The starting design is a 90-residue minibinder modelled against a WxL domain-containing protein from the Terrabacteria group, or possibly one domain of that protein. Every structure and outcome here comes from prediction, and none has been checked by experiment.

Target sequence: MIAHLMLCDHAQVAGGKLFINGGGISRFFGPGLPPGTSIALLLLVPWEQTNAPIHLELQLLTQDGHAVRDSDGADVRAQAQTEVGRPAGIEPEVPIDLPIAFNVGGLGLPASRYTRRQSVNGATHEAWQLSFSVINDATAS

Starting design: GLVTISLDVIDSDGNKYGRIKIALDVSSLKLSSDQDIQFALPNNNGDEIEVNASLYRKGDDVYFAVKVYDEDGNLLKEETKKLSKDELSR

Predicted starting complex, target first:
């Protein structure tokens, strides 16, 4: 499984494709992630993993690698489970594209460094991580 | 916790696009904003469907909606449910 991730101002899926506005963010200036902030994910699904469940989890981690938690003590995360069919006429050597847009905006975060980590069927990879900083431009130290 | 909607998607000609299962984690809504996931799936005929799954607030209530479209933008299926307090606490 190959996964490509991008943090962006907004993403949507239409016509079987990702549409990405303002891709490539490493810093947010303000009290967190603005509304509409998205993670664009393109999975390249190998033939042998079609017609089987794909479990996606997108974690949010502190700079120390611990899960960011909400006010109730639950982990801040996004999860999806889906399944891709086997289209006729596609060679088995050609992976099936699965474009996904996660709207993760509207999240208040203290000034710090954070990491989004994508897992697929419980597997993780260092290439499936996005790090960013929250910088409060009005914060008194 | 996860809240799940499962749909069998069939076009107007009776051809199956397949079974779609979408699970969203309600903890992302506790942070004050609507959440959605959008993706496209090819079926076994090489056609594509587009799925929009959203988790949103309306007043004090939380809703989970899944809408499925063909590649021409026609609505094939939708399901919306109001989440119970038990579902929100999972």
């Amino acid at each position: 499984m190959i996964a490509h991730l991008m943090l962006c101002d907004h993403a949507q899926v239409a016509g079987g494709k990702l549409f990405i506005n303002g891709g490539g963010i490493s810093r947010f200036f303000g009290p967190g992630l603005p509304p509409g902030t998205s993670i664009a994910l393109l999975l390249l699904v190998p033939w042998e993993q079609t017609n089987a469940p794909i479990h996606l989890e997108l974690q949010l981690l502190t700079q120390d690698g611990h899960a960011v938690r909400d006010s109730d003590g639950a982990d801040v995360r996004a999860q999806a489970q889906t399944e891709v069919g086997r289209p006729a006429g596609i060679e088995p050597e050609v992976p099936i594209d699965l474009p996904i847009a996660f709207n993760v905006g509207g999240l208040g975060l203290p000034a710090s460094r954070y990491t989004r980590r994508q897992s697929v069927n419980g597997a993780t990879h260092e290439a499936w991580q996005l790090s960013f900083s929250v910088i409060n431009d009005a914060t008194a130290s | 916790g996860l809240v799940t909607i499962s749909l069998d998607v069939i076009d107007s000609d009776g051809n199956k696009y397949g079974r779609i299962k979408i699970a969203l984690d309600v903890s992302s809504l506790k942070l004050s904003s609507d959440q959605d996931i959008q993706f496209a799936l090819p079926n076994n005929n090489g056609d594509e469907i587009e799925v929009n799954a959203s988790l949103y607030r309306k007043g004090d209530d939380v809703y989970f909606a899944v809408k499925v479209y063909d590649e021409d933008g026609n609505l094939l299926k939708e399901e919306t449910k109001k989440l119970s307090k038990d579902e929100l606490s999972r």

The binder's third strand runs alongside a target strand, with D36 and Q38 making backbone hydrogen bonds to the target's N103 and A101. Between and beyond them, binder I37 rests against target F102, and binder F39 against target T82, L98 and I100. The binder's second strand meets the target's R77, Q79 and Q81. At one edge, its first helix lies by target D72, V76 and L107. At the other, binder P42 and N44 reach the target loop spanning V84 to A88, while binder E50 sits by target A14 to G16.

The first trial is N44→S. This binder loop asparagine hydrogen-bonds to the backbone of target R86 and pairs its own backbone with target A88. The modelled interface is essentially unchanged, and the starting design remains the working design. Serine keeps the A88 bond, which needs no particular side chain, but loses the one to R86, suggesting that this bond is dispensable.

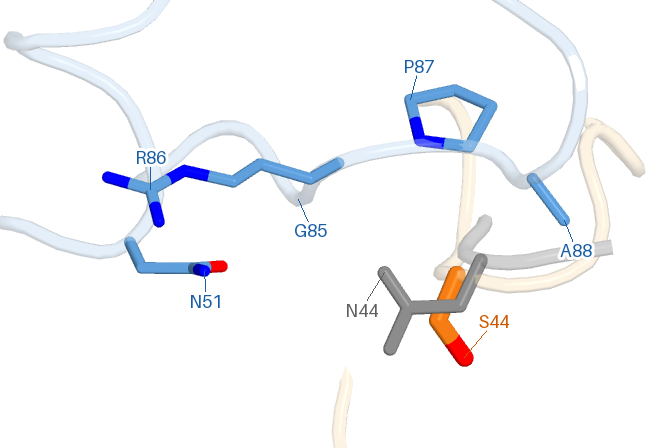
N44→S beside target G85 to A88, with the old side chain in gray, the new one in orange and target residues in blue. These views use one predicted model apiece and draw its polar contacts as dashes; the discussion ignores those that don't recur across predictions.

Next comes I37→R, replacing the third-strand isoleucine that leans on target F102. The modelled interface deteriorates, and the substitution is dropped. The variant cannot be placed reliably, so there are no new contacts to read. Isoleucine favors strands and suits an aromatic neighbor, whereas arginine probably brings a charge into a spot that is hard to hydrate.

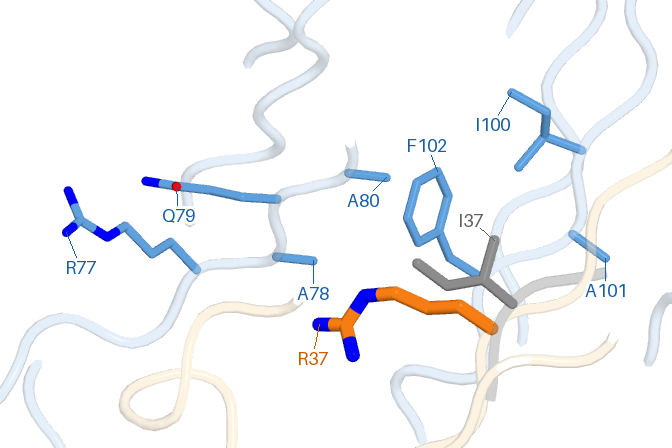
I37→R with target R77 to A80 and I100 to F102.

S27→A + N43→S alters two marginal binder positions. S27, in the first helix, grazes target D70, D75 and R77, and N43, ending the third strand, grazes target R86 and P87. The pair is more likely to bind, by the model, and becomes the working design. A27 settles against D70, while S43 stays peripheral. Binder P42 gains a backbone bond to target G85, and binder N44 a hydrogen bond to target N51. Alanine may steady the helix and serine may let the strand end sit closer, but their contributions cannot be separated.

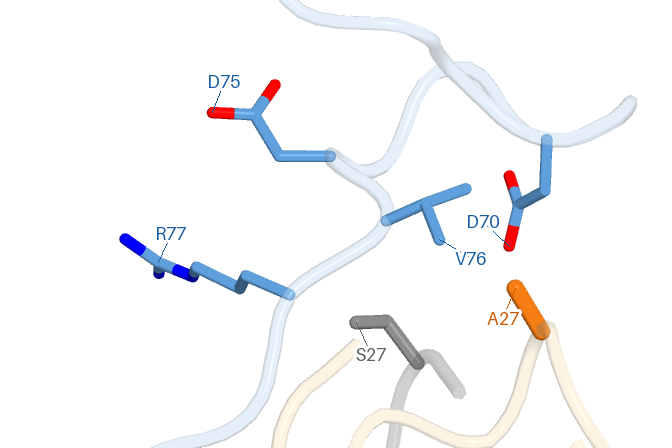
S27→A near target D70, D75, V76 and R77.

A40→E changes a third-strand alanine that touches target G16 and P99 and shares a backbone bond with P99. This variant is less likely to bind, by the model, and alanine stays. Glutamate reaches target V13, A14 and G16 and hydrogen-bonds to the backbone of G15 and G16, but the P99 contacts go, as does binder E50's bond to G16. The longer side chain seems to disturb the strand pairing and compete with E50.

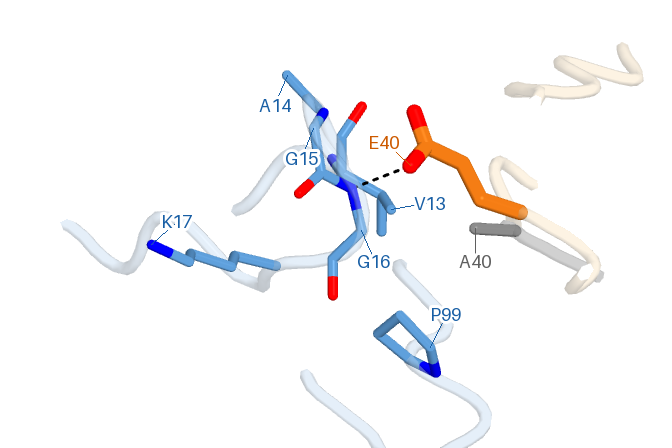
A40→E among target V13 to K17 and P99.

In Q38→R, the outgoing binder glutamine lies against target Q12 and V13, hydrogen-bonds to the V13 backbone and pairs with target A101. The modelled interface deteriorates, so Q38 is retained. Arginine preserves the pairing and still touches V13, but loses Q12 and the V13 hydrogen bond. Glutamine's shorter, neutral amide probably fits that backbone better.

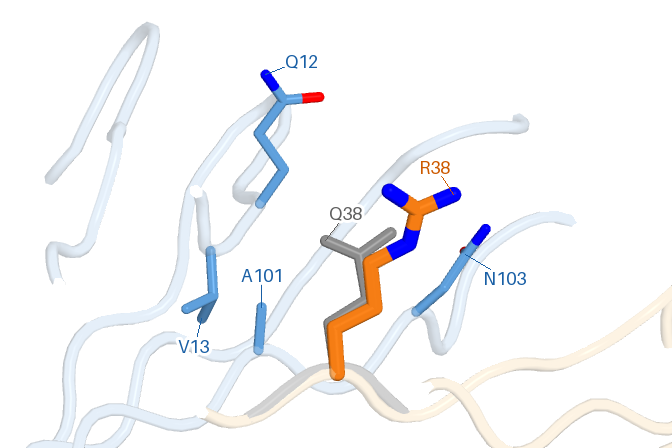
Q38→R with target Q12, V13, A101 and N103.

D36→S acts near the start of the same strand, where the aspartate meets target N103 backbone to backbone. The modelled interface improves, and S36 joins the working design. Serine makes the same bond, and binder A40 loses some contact with target P99, so the contacts do not explain the gain. Shedding a charge that has no partner on the target may help.

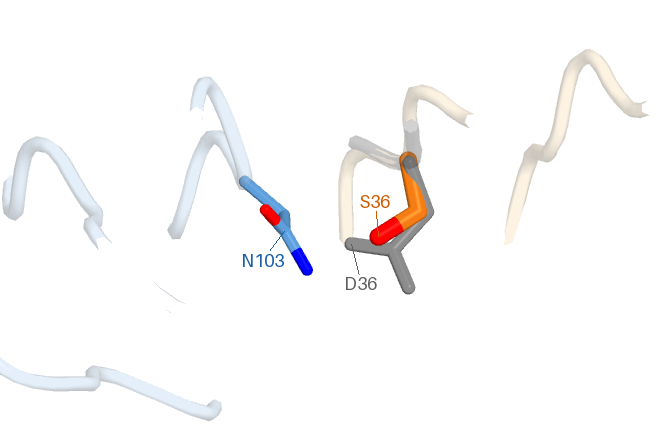
D36→S opposite target N103.

A27→H puts a ring in place of the helix alanine, which by now only brushes target D70, A74 and D75. The result is less likely to bind, by the model, and is set aside. Histidine hydrogen-bonds to D70 and presses against D70 and A74, while binder K30 loses a salt bridge it had formed with D70. The added bulk may crowd this acidic loop, costing more than the new bond returns.

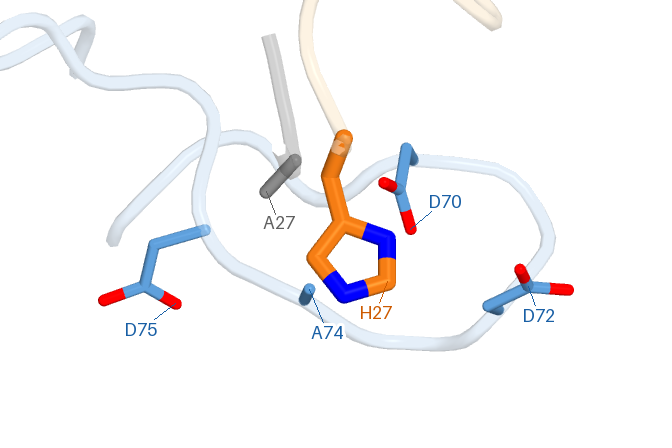
A27→H by target D70, D72, A74 and D75.

The following trial is L31→M + E50→V. Binder L31, in the first helix, touches target L107 and makes a backbone bond to target G108. Binder E50, on the fourth strand, touches target A14 and hydrogen-bonds to the backbone of G15 and G16. The modelled interface deteriorates, and neither substitution is kept. Methionine spreads across target D70, V76 and L107 without the G108 bond, and valine touches only target V13. The bridge from binder K30 to D70 and the bond from binder N44 to target R86 also disappear. Lost polar contacts could account for the decline, though either substitution may be responsible.

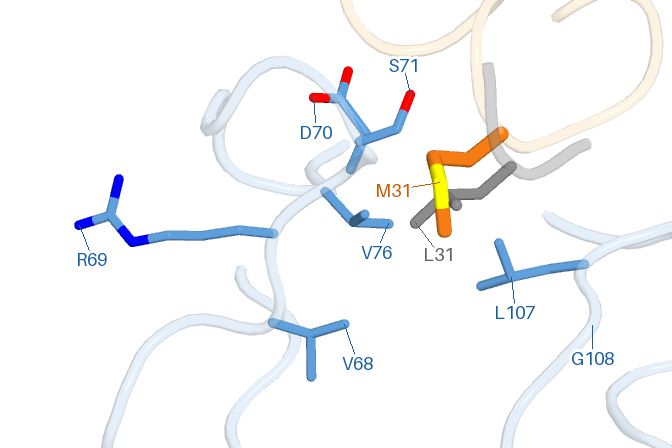
L31→M with target V68 to S71, V76, L107 and G108.

D25→L + N44→W makes two polar binder positions more hydrophobic. D25, on the second strand, now has only a glancing contact with target R77, while N44 touches target G85 and hydrogen-bonds to N51 and the R86 backbone. The modelled interface holds level, and the working design stands. Leucine lies against target D75 and V76. Tryptophan covers N51 and G85 and keeps a bond to N51, but the R86 bond and binder K30's bridge to target D70 are lost. Gains and losses may simply cancel.

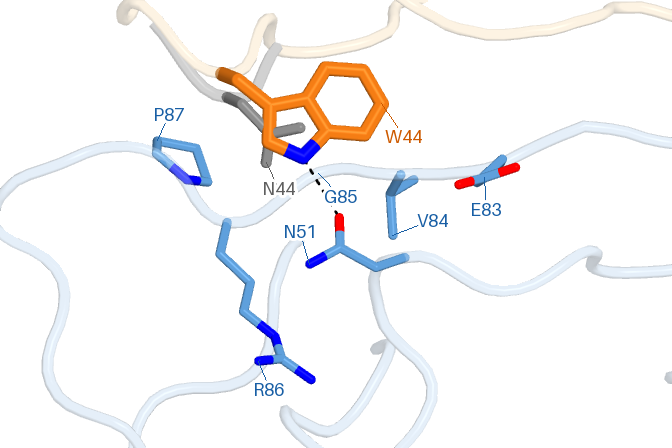
N44→W near target N51 and E83 to P87.

G46→P replaces a glycine at the start of the binder's fourth strand that just skims target P87. The modelled interface deteriorates sharply, and glycine stays. No dependable binding arrangement emerges for the variant. With so little direct contact at stake, the likely cause is backbone geometry: glycine allows angles that proline forbids, and the preceding turn may need them.

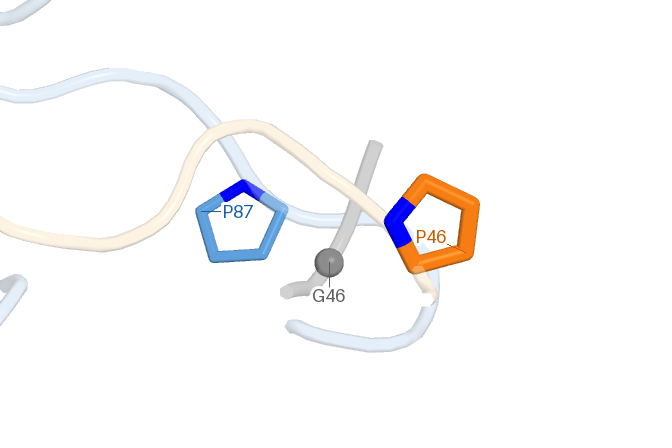
G46→P near target P87, with the variant overlaid on the earlier design's pose.

F39→M + P42→Y returns to the third strand. Binder F39 sits against target T82, L98 and I100, and binder P42 touches target P87 and I96 and has a backbone bond to G85. Together the substitutions are more likely to bind, by the model, and both are carried forward. Methionine keeps T82 and I100 but gives up L98. Tyrosine keeps proline's contacts and also leans on G85. Binder A40 regains its fit against target P99, though binder N44 loses its bond to target R86. A flexible methionine or the removal of proline could each ease the strand into place.

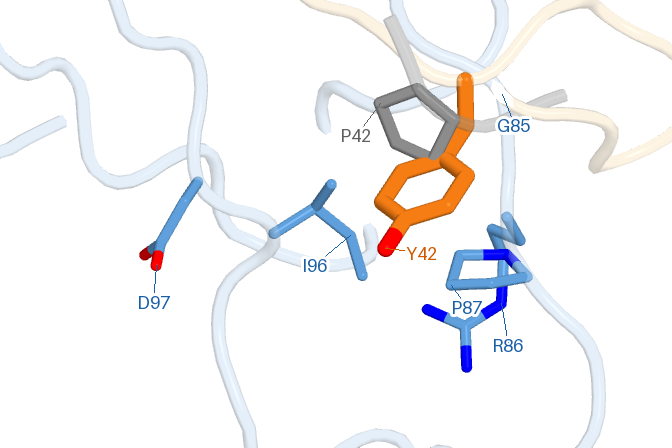
P42→Y with target G85, R86, P87, I96 and D97.

E50→Q removes the charge from a binder residue that at this point only rests against target A14. The modelled interface improves, and Q50 enters the working design. Glutamine shifts to target V13, touching it and hydrogen-bonding to its backbone. An amide can donate a hydrogen bond as well as accept one, which probably suits this exposed backbone. The gain comes even though binder K30 parts from target D70 and binder L31 loses its bond to target G108.

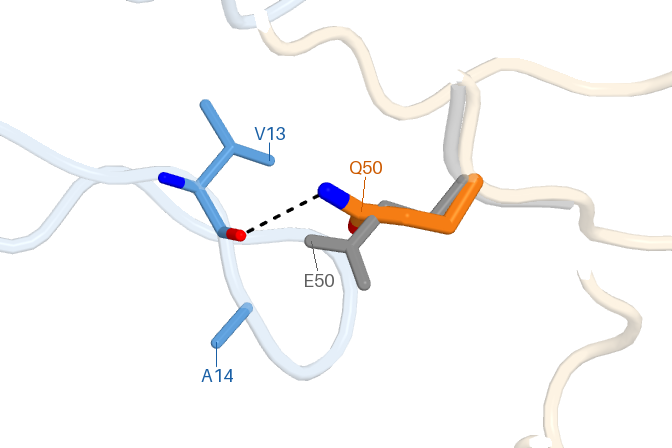
E50→Q beside target V13 and A14.

L31→I + M39→V introduces two beta-branched side chains into the binder, replacing the leucine on target L107 and the methionine on target T82 and I100. This variant is far less likely to bind, by the model, and is discarded. Isoleucine touches target D70, V76 and L107, while valine meets L98 and I100 but not T82. Binder I22 and L24 also come away from target A80 and A78. That loosening of the second strand may explain the drop, but it cannot be assigned to one substitution.

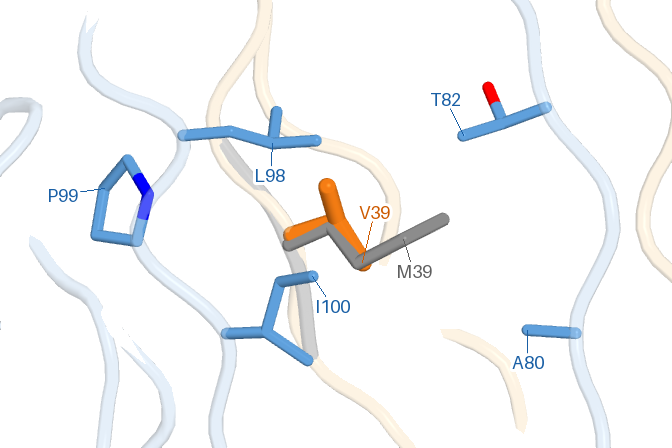
M39→V among target A80, T82 and L98 to I100.

L24→Y enlarges a second-strand binder residue that rests on target A78. Predicted binding is about the same, so leucine remains. Tyrosine also rests on A78, and binder D25 gains a backbone bond to target R77. There appears to be room for a ring here, but no reward for it.

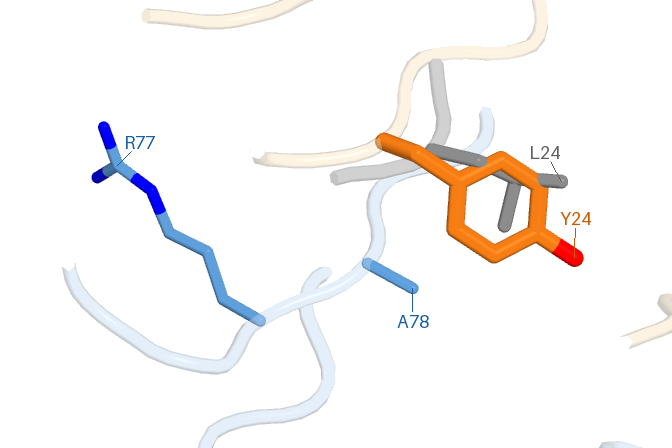
L24→Y next to target R77 and A78.

L31→Q + S89→N pairs a change to the binder leucine on target L107 with one in the second helix, where S89 has no lasting contact with the target. The modelled interface improves, and the working design takes both. Q31 only skirts target G106 to G108, and N89 only skirts target D72. Binder S32 now touches G106, and binder N44 bonds to target N51 and R86 again, while binder L24 and Y42 lose contacts. The new side chains do little to explain the gain, which may reflect a small shift of the whole binder.

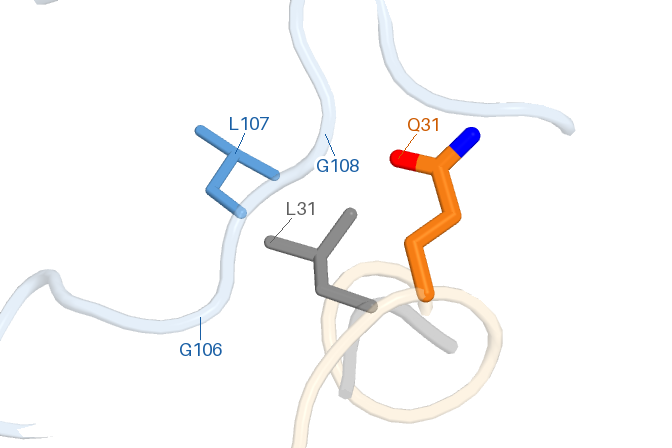
L31→Q by target G106, L107 and G108.

In I10→Y + D25→S, binder I10 on the first strand makes no consistent target contact, and binder D25 now lies near the similarly charged target D70. The modelled interface neither improves nor deteriorates, and the pair is not adopted. Y10 also stays clear of the target. S25 touches target V76 and hydrogen-bonds to the backbone of D75 and R77, but binder L2 loses target Q79 and binder S32 loses target G106. These losses may offset the relief of charge repulsion.

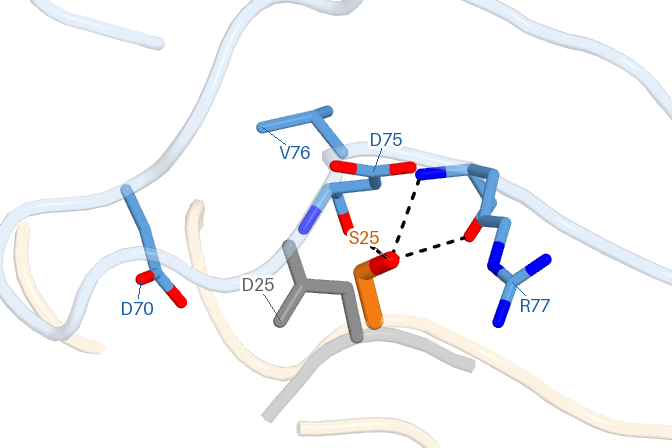
D25→S with target D70, D75, V76 and R77.

K21→R + S33→A changes a second-strand lysine, which lies along target Q81 and pairs with its backbone, and a binder loop serine with no regular target partner. The variant is less likely to bind, by the model, and both original residues stay. Arginine keeps the backbone bond but loses the side-chain contact with Q81. A33 remains out of contact, and neighboring S32 leaves target G106. Either a poorer fit at Q81 or an altered loop could be the cause.

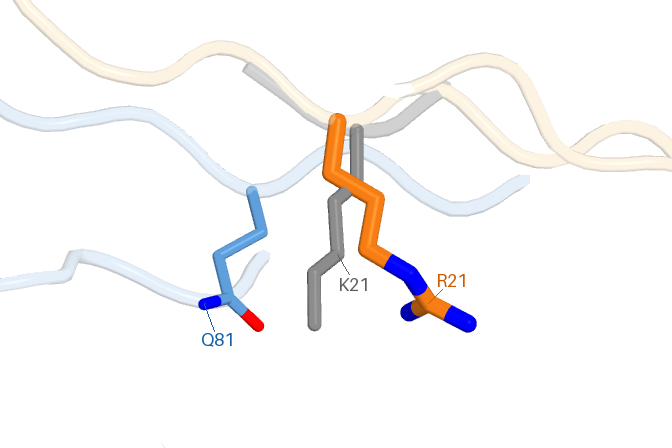
K21→R opposite target Q81.

Y42→D replaces a binder tyrosine whose remaining contact is the backbone bond to target G85. The modelled interface is much as before, and Y42 is kept. Aspartate preserves that bond and touches target I96, while binder K30 loses its salt bridge to target D72. Since such different side chains fare alike, the position probably now contributes mainly through its backbone.

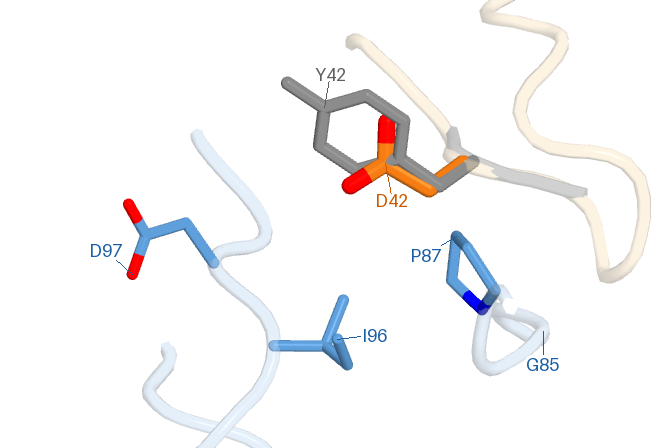
Y42→D among target G85, P87, I96 and D97.

L2→I swaps the first-strand binder leucine, which lies across target R77 and Q79, for its isomer. The modelled interface deteriorates, and leucine stays. Isoleucine only brushes target D75 and R77. Binder N44 loses its bonds to target N51 and R86, although binder Y42 recovers contact with target G85 and I96. Branching closer to the backbone probably keeps the side chain from reaching Q79.

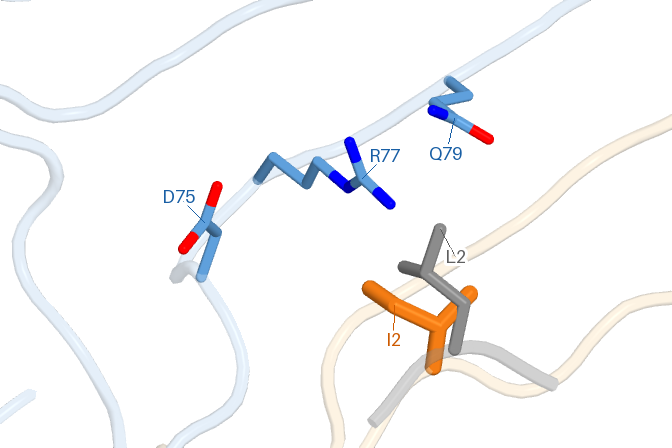
L2→I near target D75, R77 and Q79.

The best design overall is the one reached with L31→Q + S89→N, which also carries S27→A + N43→S, D36→S, F39→M + P42→Y and E50→Q. It is far more likely to bind than the starting design, by the model, and its interface is predicted with confidence.

Final design: GLVTISLDVIDSDGNKYGRIKIALDVASLKQSSDQSIQMALYSNNGDEIQVNASLYRKGDDVYFAVKVYDEDGNLLKEETKKLSKDELNR

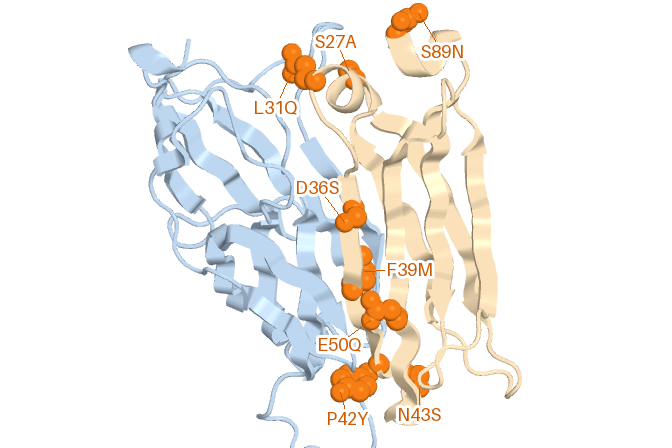
The whole final complex, with the target in pale blue, the binder in pale orange and side chains that differ from the start as orange spheres.

Against this target, the predictions favor a binder that pairs its backbone along two edges. Binder positions 36, 38 and 40 bond to target N103, A101 and P99, with 42 continuing to G85, while binder 21 and 23 bond to target Q81 and Q79. Hydrophobic side chains fill in between: binder I37 on target F102, M39 on T82 and I100, L41 on T82 and V84, and I22 on A80. Leucine is preferred at binder position 2, across target R77 and Q79.

Around that core, the model favors neutral glutamines at binder 38 and 50 for the target's V13 backbone, serine at 36, alanine at 27 and 40, and glycine at 46. K21 and Q31 are reasonable to keep, though neither was tested alone. Binder positions 24, 25, 42 and 44 appear tolerant. The predictions argue against arginine at 37 or 38, glutamate at 40, histidine at 27, isoleucine at 2, proline at 46, and isoleucine at 31 combined with valine at 39. Extra side-chain contacts appear to be worth little when they disturb the fit of the paired strands.